User: The target is ribose-5-phosphate isomerase from a Patescibacteria group bacterium, possibly one domain of it.
Target sequence: MKILITSDHAGFELKNALFRFLKEKKFEVVDYGPDKLDPNDDYPDFVAPVAEKISADETGKTFGVVIGGSGQGEAMCANRFPRIRAAVFYGDKRLNLESEKRFGLLSLSREHNDANILAIGARFVSEEETKKAVLLWLETPFSGETRHLRRLEKIDLLAPSNRVDI
Starting nanobody, like the target numbered straight along its chain: EVQLVESGGGLVQPGGSLRLSCAASGRTFSISPVGWFRQAPGQEREFVALIYLESGITDYSDSAKGRFTISRDNAKNTVYLQMNSLKPEDTGVYFCAALDDDDGYQIYWGQGTQVTVSS

The two are predicted to dock like this:
Amino acid sequence: MKILITSDHAGFELKNALFRFLKEKKFEVVDYGPDKLDPNDDYPDFVAPVAEKISADETGKTFGVVIGGSGQGEAMCANRFPRIRAAVFYGDKRLNLESEKRFGLLSLSREHNDANILAIGARFVSEEETKKAVLLWLETPFSGETRHLRRLEKIDLLAPSNRVDI
Amino acid sequence: EVQLVESGGGLVQPGGSLRLSCAASGRTFSISPVGWFRQAPGQEREFVALIYLESGITDYSDSAKGRFTISRDNAKNTVYLQMNSLKPEDTGVYFCAALDDDDGYQIYWGQGTQVTVSS
Repeated sequence: MKILITSDHAGFELKNALFRFLKEKKFEVVDYGPDKLDPNDDYPDFVAPVAEKISADETGKTFGVVIGGSGQGEAMCANRFPRIRAAVFYGDKRLNLESEKRFGLLSLSREHNDANILAIGARFVSEEETKKAVLLWLETPFSGETRHLRRLEKIDLLAPSNRVDI
Repeated sequence: EVQLVESGGGLVQPGGSLRLSCAASGRTFSISPVGWFRQAPGQEREFVALIYLESGITDYSDSAKGRFTISRDNAKNTVYLQMNSLKPEDTGVYFCAALDDDDGYQIYWGQGTQVTVSS
């Protein structure tokens, strides 16, 4: 499992904290920048290289965490790439209960939707909550259930949008 | 509308084995995953194991890995937890739980079965 992490200026500090945390946990994590805080940067410049790398990965073992102000634009950007399934973490009331966290919305994004990018809004999600969410998300498998596979295949058929044959 | 009934708990010596059963009844066609949780007195319920009923994919807590095996028998609507190499720390009430993704993602819980590991 390989994890690609990036942010814009709004997510810069949270990205760095999460990178250190994942390294401490012995994950293979790569920081796609930025290396310095630039208040004028634009999130597509950082998200697109992460999404492109994961889109090209046929192993299915590369995951991304993209961190911005709200996470919304980051997910929209990532979802323009073929085979990308970006989910936004808005918080999850079940995340705070050991008996419920495996049944919450965050886990469902993996279990049902095979999400490969998690988008996080640094202005709305604390560092502590981000660490919990990312760990749970990375450890949650895709369920492999036939109805979910069928639906994902239908999504893939709808999205040839990144072709260059204009 | 899903009911879960656990069975197979009991008193066992350290190093012993137990097999728990979770029988599901009612509207069972949309439940998945099914899992086992445990609760020691004064503690929160903690995750033990999950299984996705169609695919058979499983997941385990760190404390369960290598000692416990979750399995299912879909014809009987039953999920099993084989617990080997039991330790006093495994003592608690074991609950079966299931997620129904067609009914608002409700979590259904059984009433629990007691497991006591004592020398």
No binding experiment stands behind any of this: the structures and every effect on binding are a model's predictions.
Round one makes two edits to the binder, Ser55→Asn in the CDR2 loop and Asp101→Lys in CDR3. What happens?

Model: The pair is far less likely to bind, by the model, so the starting design remains the current lead. Ser55 hydrogen-bonds through its side chain to the backbone of the target's Ser143, and through its own backbone to Glu145. Asp101 forms a salt bridge with the target's Arg147 and packs against His112. With both edits, the model finds no pose it trusts. Lys101 would set positive charge near Arg147, a likely problem, but the two edits aren't separated.

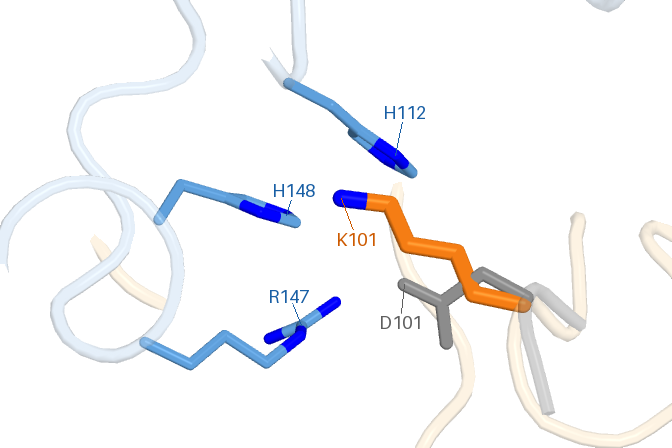
Asp101→Lys laid onto the earlier design's pose, old side chain gray, new one orange, with the target's Arg147, His112 and His148 in blue. Each close-up shows one of several predicted models, with close polar atoms joined by dashes; the description keeps to bonds found in a majority of the models.

User: Next, Glu54→Ser alone, also in CDR2. Glu54 sits close to the target's Glu145, so does removing an acid help?

Model: No, this edit is predicted to destabilize the complex severely, and the lead is unchanged. Glu54 does sit near a like charge, but its side chain also hydrogen-bonds to the target's Thr146, at both the backbone and the side chain. Ser54 leaves the model without a dependable pose. Probably the shorter side chain can't replace those bonds, which seem to matter more than the repulsion.

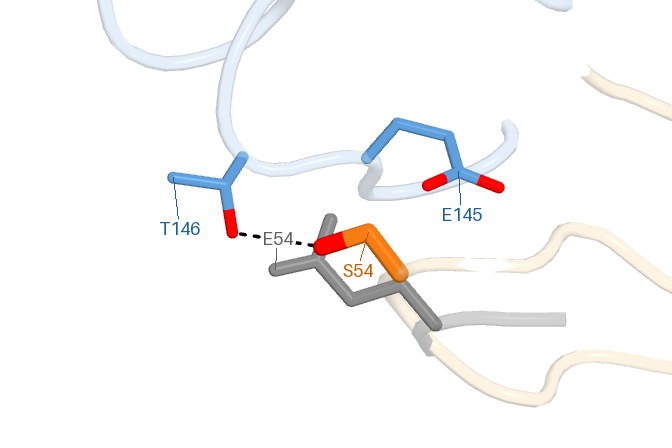
Glu54→Ser, with the target's Glu145 and Thr146.

User: Round three pairs Tyr52→Ser in CDR2 with Asp101→Ala in CDR3.

Model: By the model, this version is much less likely to bind, and the lead stays put. Tyr52 hydrogen-bonds to the target's Glu111 and packs on Glu111 and Ser143, while Asp101 holds the salt bridge with Arg147. The prediction no longer settles on a credible pose. Both replacements are small and remove contact surface, and Ala101 has no charge to offer Arg147. How the damage divides between them is unknown.

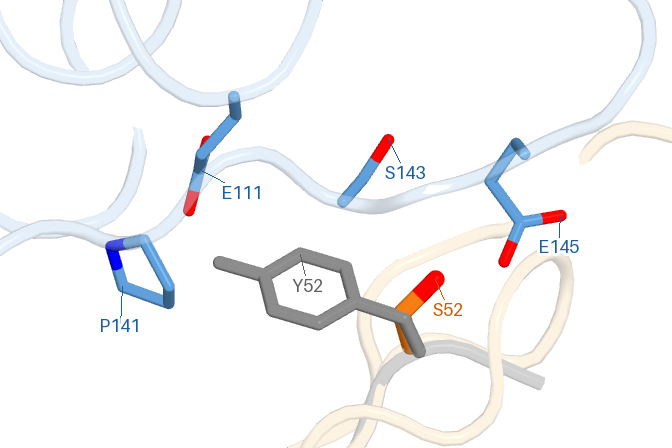
Tyr52→Ser laid onto the earlier design's pose, with the target's Glu111, Pro141, Ser143 and Glu145.

User: What about one aromatic for a larger one, Tyr105→Trp in CDR3?

Model: It is predicted to destabilize the complex, though less drastically than the edits so far, and it isn't carried forward. Trp105 still packs on the target's Leu108, but the bond from residue 105's backbone to Arg94 is gone. Elsewhere, the binder's Phe47 loses Arg102, Ala97 loses Phe103 and Ile107 loses Arg94. The bulkier ring may fit poorly here, shifting its neighbors.

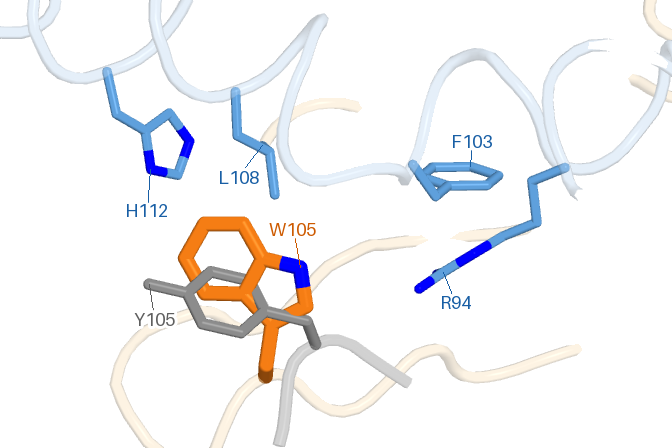
Tyr105→Trp, with the target's Arg94, Phe103, Leu108 and His112.

User: Ala97 packs on the target's Phe103 from CDR3. Does Ala97→Leu change anything?

Model: Hardly: the model rates the two designs about equally likely to bind, and the lead is kept as it was. Leu97 packs on Phe103 just as Ala97 did. Around it, the binder's Glu44 gains a hydrogen bond to the backbone of Glu98 and Tyr105 reaches His112, while Ile107 loses Arg94 and Trp109 loses Ser99. Those gains and losses may roughly cancel.

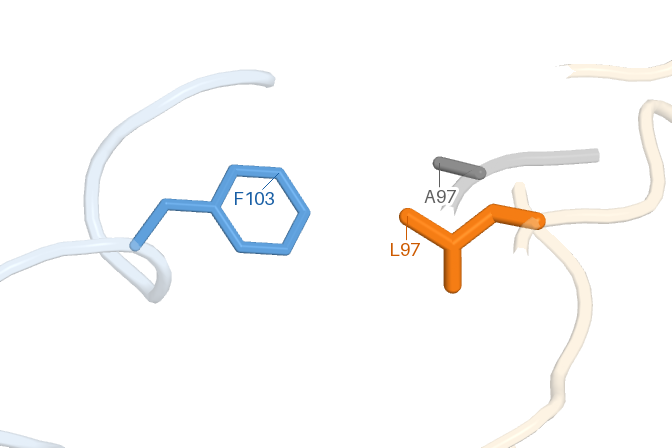
Ala97→Leu, with the target's Phe103.

User: Back to position 52, with Tyr52→Phe. That removes only a hydroxyl.

Model: This edit is predicted to stabilize the complex, and it becomes the current lead. Phe52 gives up the hydrogen bond to the target's Glu111 but still packs on Glu111 and Ser143. One plausible reading is that stripping water from the hydroxyl costs more than its hydrogen bond returns, while the ring supplies the useful contact.

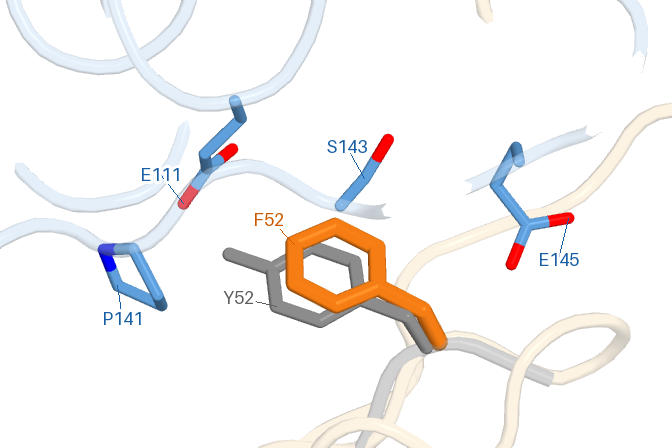
Tyr52→Phe, with the target's Glu111, Pro141, Ser143 and Glu145.

User: On that lead, Leu99→Asp puts an acid in CDR3, where Leu99 packs on the target's Phe103.

Model: The Asp version is less likely to bind, by the model, so Leu99 stays. Asp99 still touches Phe103, but Pro33 loses its packing on that same residue, Tyr105's backbone loses its bond to Arg94, and Ile107 loses Arg94 too. A short, negatively charged side chain probably offers an aromatic ring less than Leu's greasy one does.

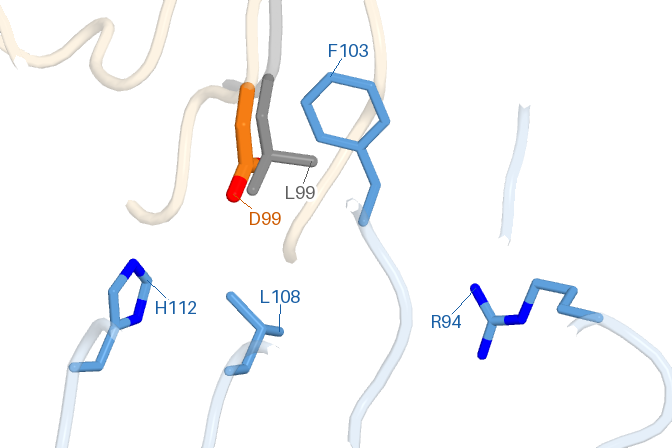
Leu99→Asp, with the target's Arg94, Phe103, Leu108 and His112.

User: Does position 52 need its ring? Try Phe52→Ser.

Model: It seems to: the edit is predicted to destabilize the complex, and Phe52 is retained. Ser52 keeps contact with the target's Ser143 but loses Glu111. Leu50 gains packing on Phe103 and Leu99 on Leu108, yet these don't rescue the design. Ser is probably just too small to cover the surface the ring covered.

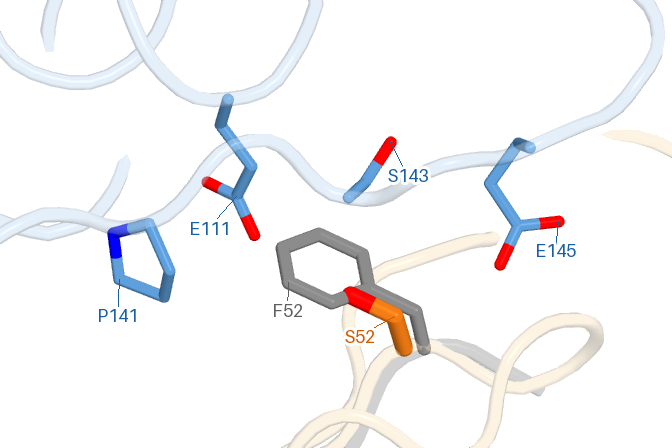
Phe52→Ser, with the target's Glu111, Pro141, Ser143 and Glu145.

User: Now two CDR2 edits at once, Phe52→Ile and Glu54→Asp. Both are fairly conservative.

Model: Even so, the double edit is far less likely to bind, by the model, and the lead doesn't move. No reliable pose comes out for either residue. Ile52 is greasy but not aromatic; Asp54 keeps the charge but is shorter, so it may not reach Thr146 as Glu54 does. This round can't say which edit does the harm.

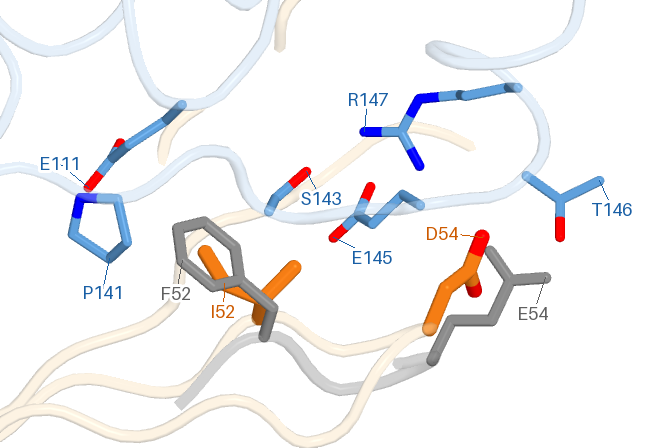
Phe52→Ile and Glu54→Asp, with the target's Glu111, Pro141, Ser143, Glu145, Thr146 and Arg147.

User: Then two CDR3 edits, Leu99→Lys and Gly104→Asn.

Model: Together they are predicted to stabilize the complex, and this design takes over as the current lead. Lys99 still packs on the target's Phe103 and adds a salt bridge with Glu111, an attraction of opposite charges that may explain the gain. Residue 104 has no lasting contact with the target before or after. Nearby, Asp101 gains a hydrogen bond to His112 and Asp102 a salt bridge with Arg147, while Tyr105 and Ile107 lose Arg94. Asn104's share is unknown.

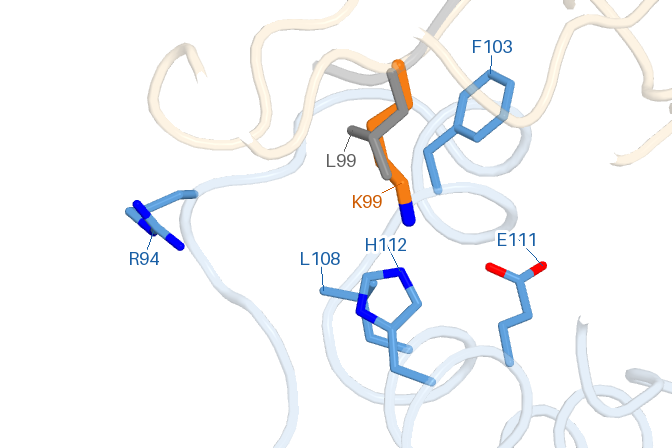
Leu99→Lys, with the target's Arg94, Phe103, Leu108, Glu111 and His112.

User: Next come Leu53→Tyr in CDR2 and Lys99→Arg in CDR3.

Model: This pair is more likely to bind, by the model, and becomes the current lead. Arg99 keeps the salt bridge with the target's Glu111 and the packing on Phe103, then adds packing on Leu108 and hydrogen bonds to His112 and the backbone of Phe103. Arg's larger charged group, able to form several hydrogen bonds, suits that. Residue 53 only grazes Glu145 either way, so Tyr53's contribution is unclear. Asp102 loses its salt bridge with Arg147.

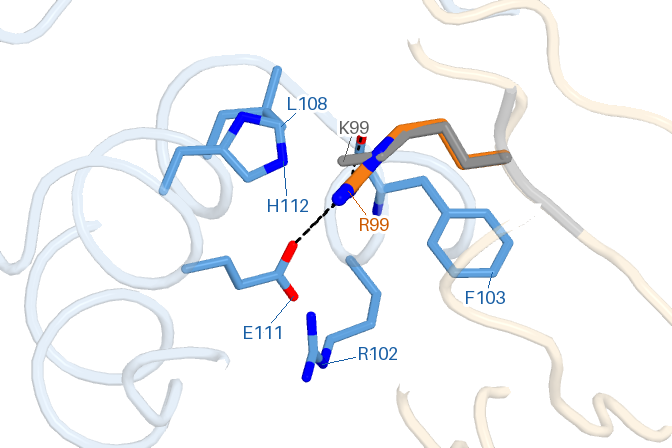
Lys99→Arg, with the target's Arg102, Phe103, Leu108, Glu111 and His112.

User: What if Glu54→Leu is combined with a return to Lys, Arg99→Lys?

Model: That combination is predicted to destabilize the complex badly, and the lead holds. The model can't place either new side chain with confidence. Lys99 served in an earlier lead, so suspicion falls on Leu54, which can't make Glu54's side-chain hydrogen bonds to Thr146. That is an inference, since the edits came together.

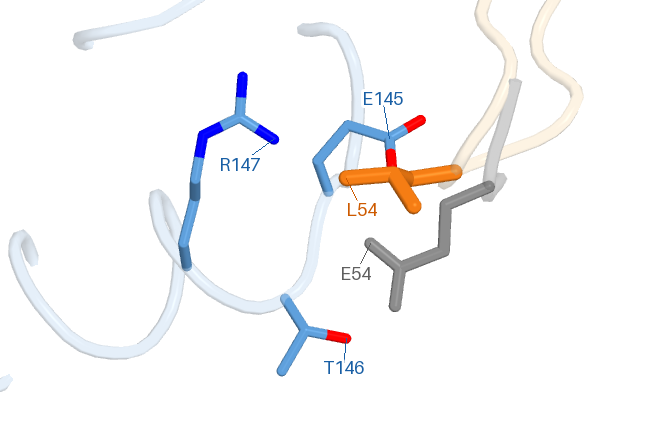
Glu54→Leu laid onto the earlier design's pose, with the target's Glu145, Thr146 and Arg147.

User: Pro33→Leu in CDR1 and Tyr105→His in CDR3?

Model: The pair is much less likely to bind, by the model, and is dropped. Oddly, both direct contacts survive: Leu33 on the target's Phe103 and His105 on Leu108. The losses are nearby: Arg99's bond to the backbone of Phe103, Asn104's backbone bond to Arg94, and Ile107's packing on Glu100. These contacts don't fully explain so large a drop, or show which edit causes it.

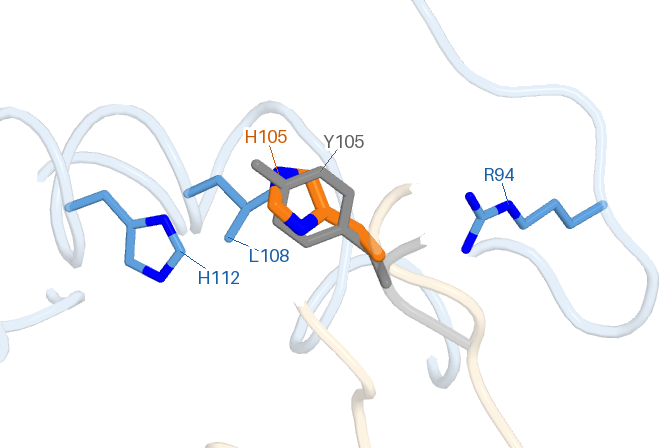
Tyr105→His, with the target's Arg94, Leu108 and His112.

User: Leu50 packs on the target's Arg102. Could Leu50→Asp do better there, alongside Ala97→Ile?

Model: Not in this pairing, which is predicted to destabilize the complex; the lead stands. Despite its opposite charge, Asp50 makes only marginal contact with Arg102 and no salt bridge. Ile97 still packs on Phe103, but Pro33 and Arg99 both lose that residue. Asp is shorter than Leu and may simply cover less of Arg102. Ala97→Leu alone changed little, which hints at position 50 without proving it.

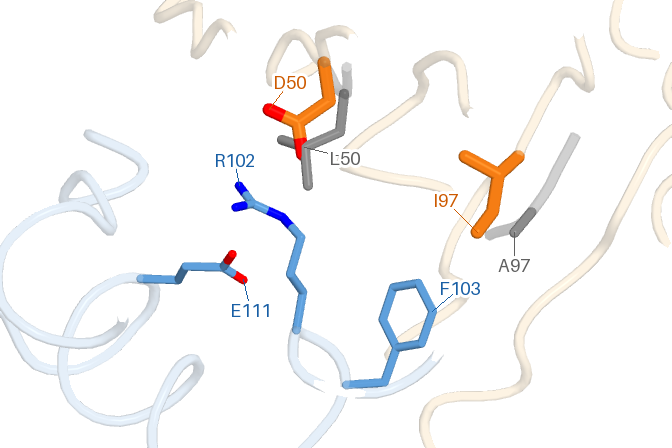
Leu50→Asp and Ala97→Ile, with the target's Arg102, Phe103 and Glu111.

User: Phe52→Tyr would bring the hydroxyl back. Here it comes with Arg99→Gly.

Model: The result is far less likely to bind, by the model, so both edits are discarded. Tyr52 regains its hydrogen bond to the target's Glu111, but Gly99 has no side chain and merely grazes Phe103. Arg99's salt bridge and hydrogen bonds vanish, as do Asn104's backbone bond to Arg94 and Trp109's contacts with Glu100. Losing Arg99 looks the likelier cause, though the pair isn't split.

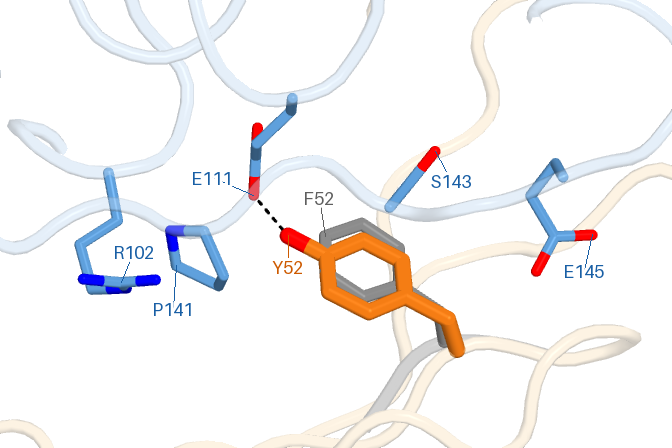
Phe52→Tyr, with the target's Arg102, Glu111, Pro141, Ser143 and Glu145.

User: And Ser55→His with Asp59→Val, both in CDR2?

Model: They are predicted to destabilize the complex, and the lead is unchanged. His55 bonds to the backbone of the target's Gly144 but loses Ser55's bonds to Ser143 and Glu145. Val59 still packs on Pro141, but, being uncharged, it can't keep Asp59's salt bridge with Arg102. A new salt bridge from Asp102 to Arg147 doesn't make up for this. Either edit could be responsible.

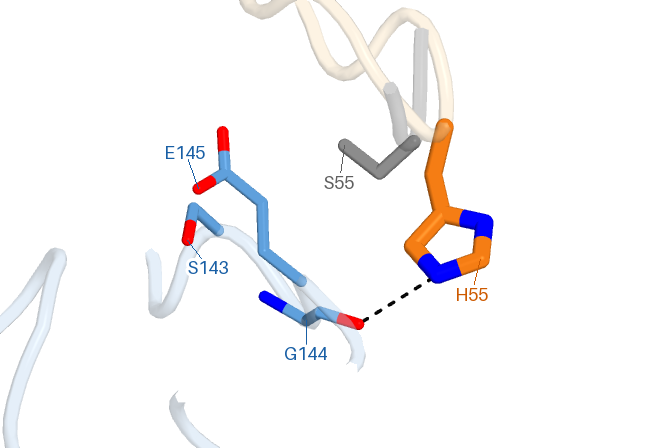
Ser55→His, with the target's Ser143, Gly144 and Glu145.

User: Which design is best overall, and what does this target want from a binder?

Model: The best is the lead carrying Tyr52→Phe, Leu53→Tyr, Leu99→Arg and Gly104→Asn, predicted to be far more likely to bind than the start.
Final sequence: EVQLVESGGGLVQPGGSLRLSCAASGRTFSISPVGWFRQAPGQEREFVALIFYESGITDYSDSAKGRFTISRDNAKNTVYLQMNSLKPEDTGVYFCAARDDDDNYQIYWGQGTQVTVSS

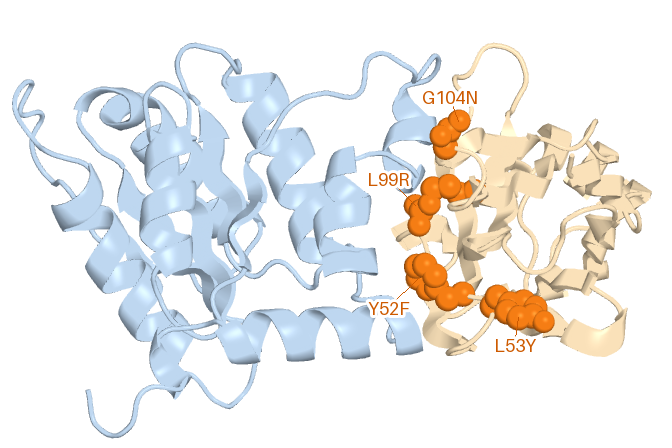
The whole final complex, target pale blue and binder pale orange, with side chains that differ from the start as orange spheres.

The predictions favor a long, positively charged side chain at 99, set between the target's Phe103 and Glu111: Lys and then Arg appear in improved designs, while Asp does worse. At 52 they favor a flat aromatic, Phe over Tyr, and Ser is too small. Glu54 looks hard to replace: Ser alone is very damaging, and Asp and Leu fail in pairs. Tyr105 is better left alone, since Trp hurts and His fails alongside another edit.

Other advice is more tentative, because the edits came in pairs. Keep Asp101 facing Arg147, Asp59 facing Arg102, the small Ser55 by the 143–145 loop, and greasy Leu50 and Pro33 near Arg102 and Phe103. Position 97 tolerates Leu. The benefit of Tyr53 and Asn104 is unproven. Above all, avoid trimming side chains that hold several contacts, or placing a charge beside its like without hydrogen bonds to compensate.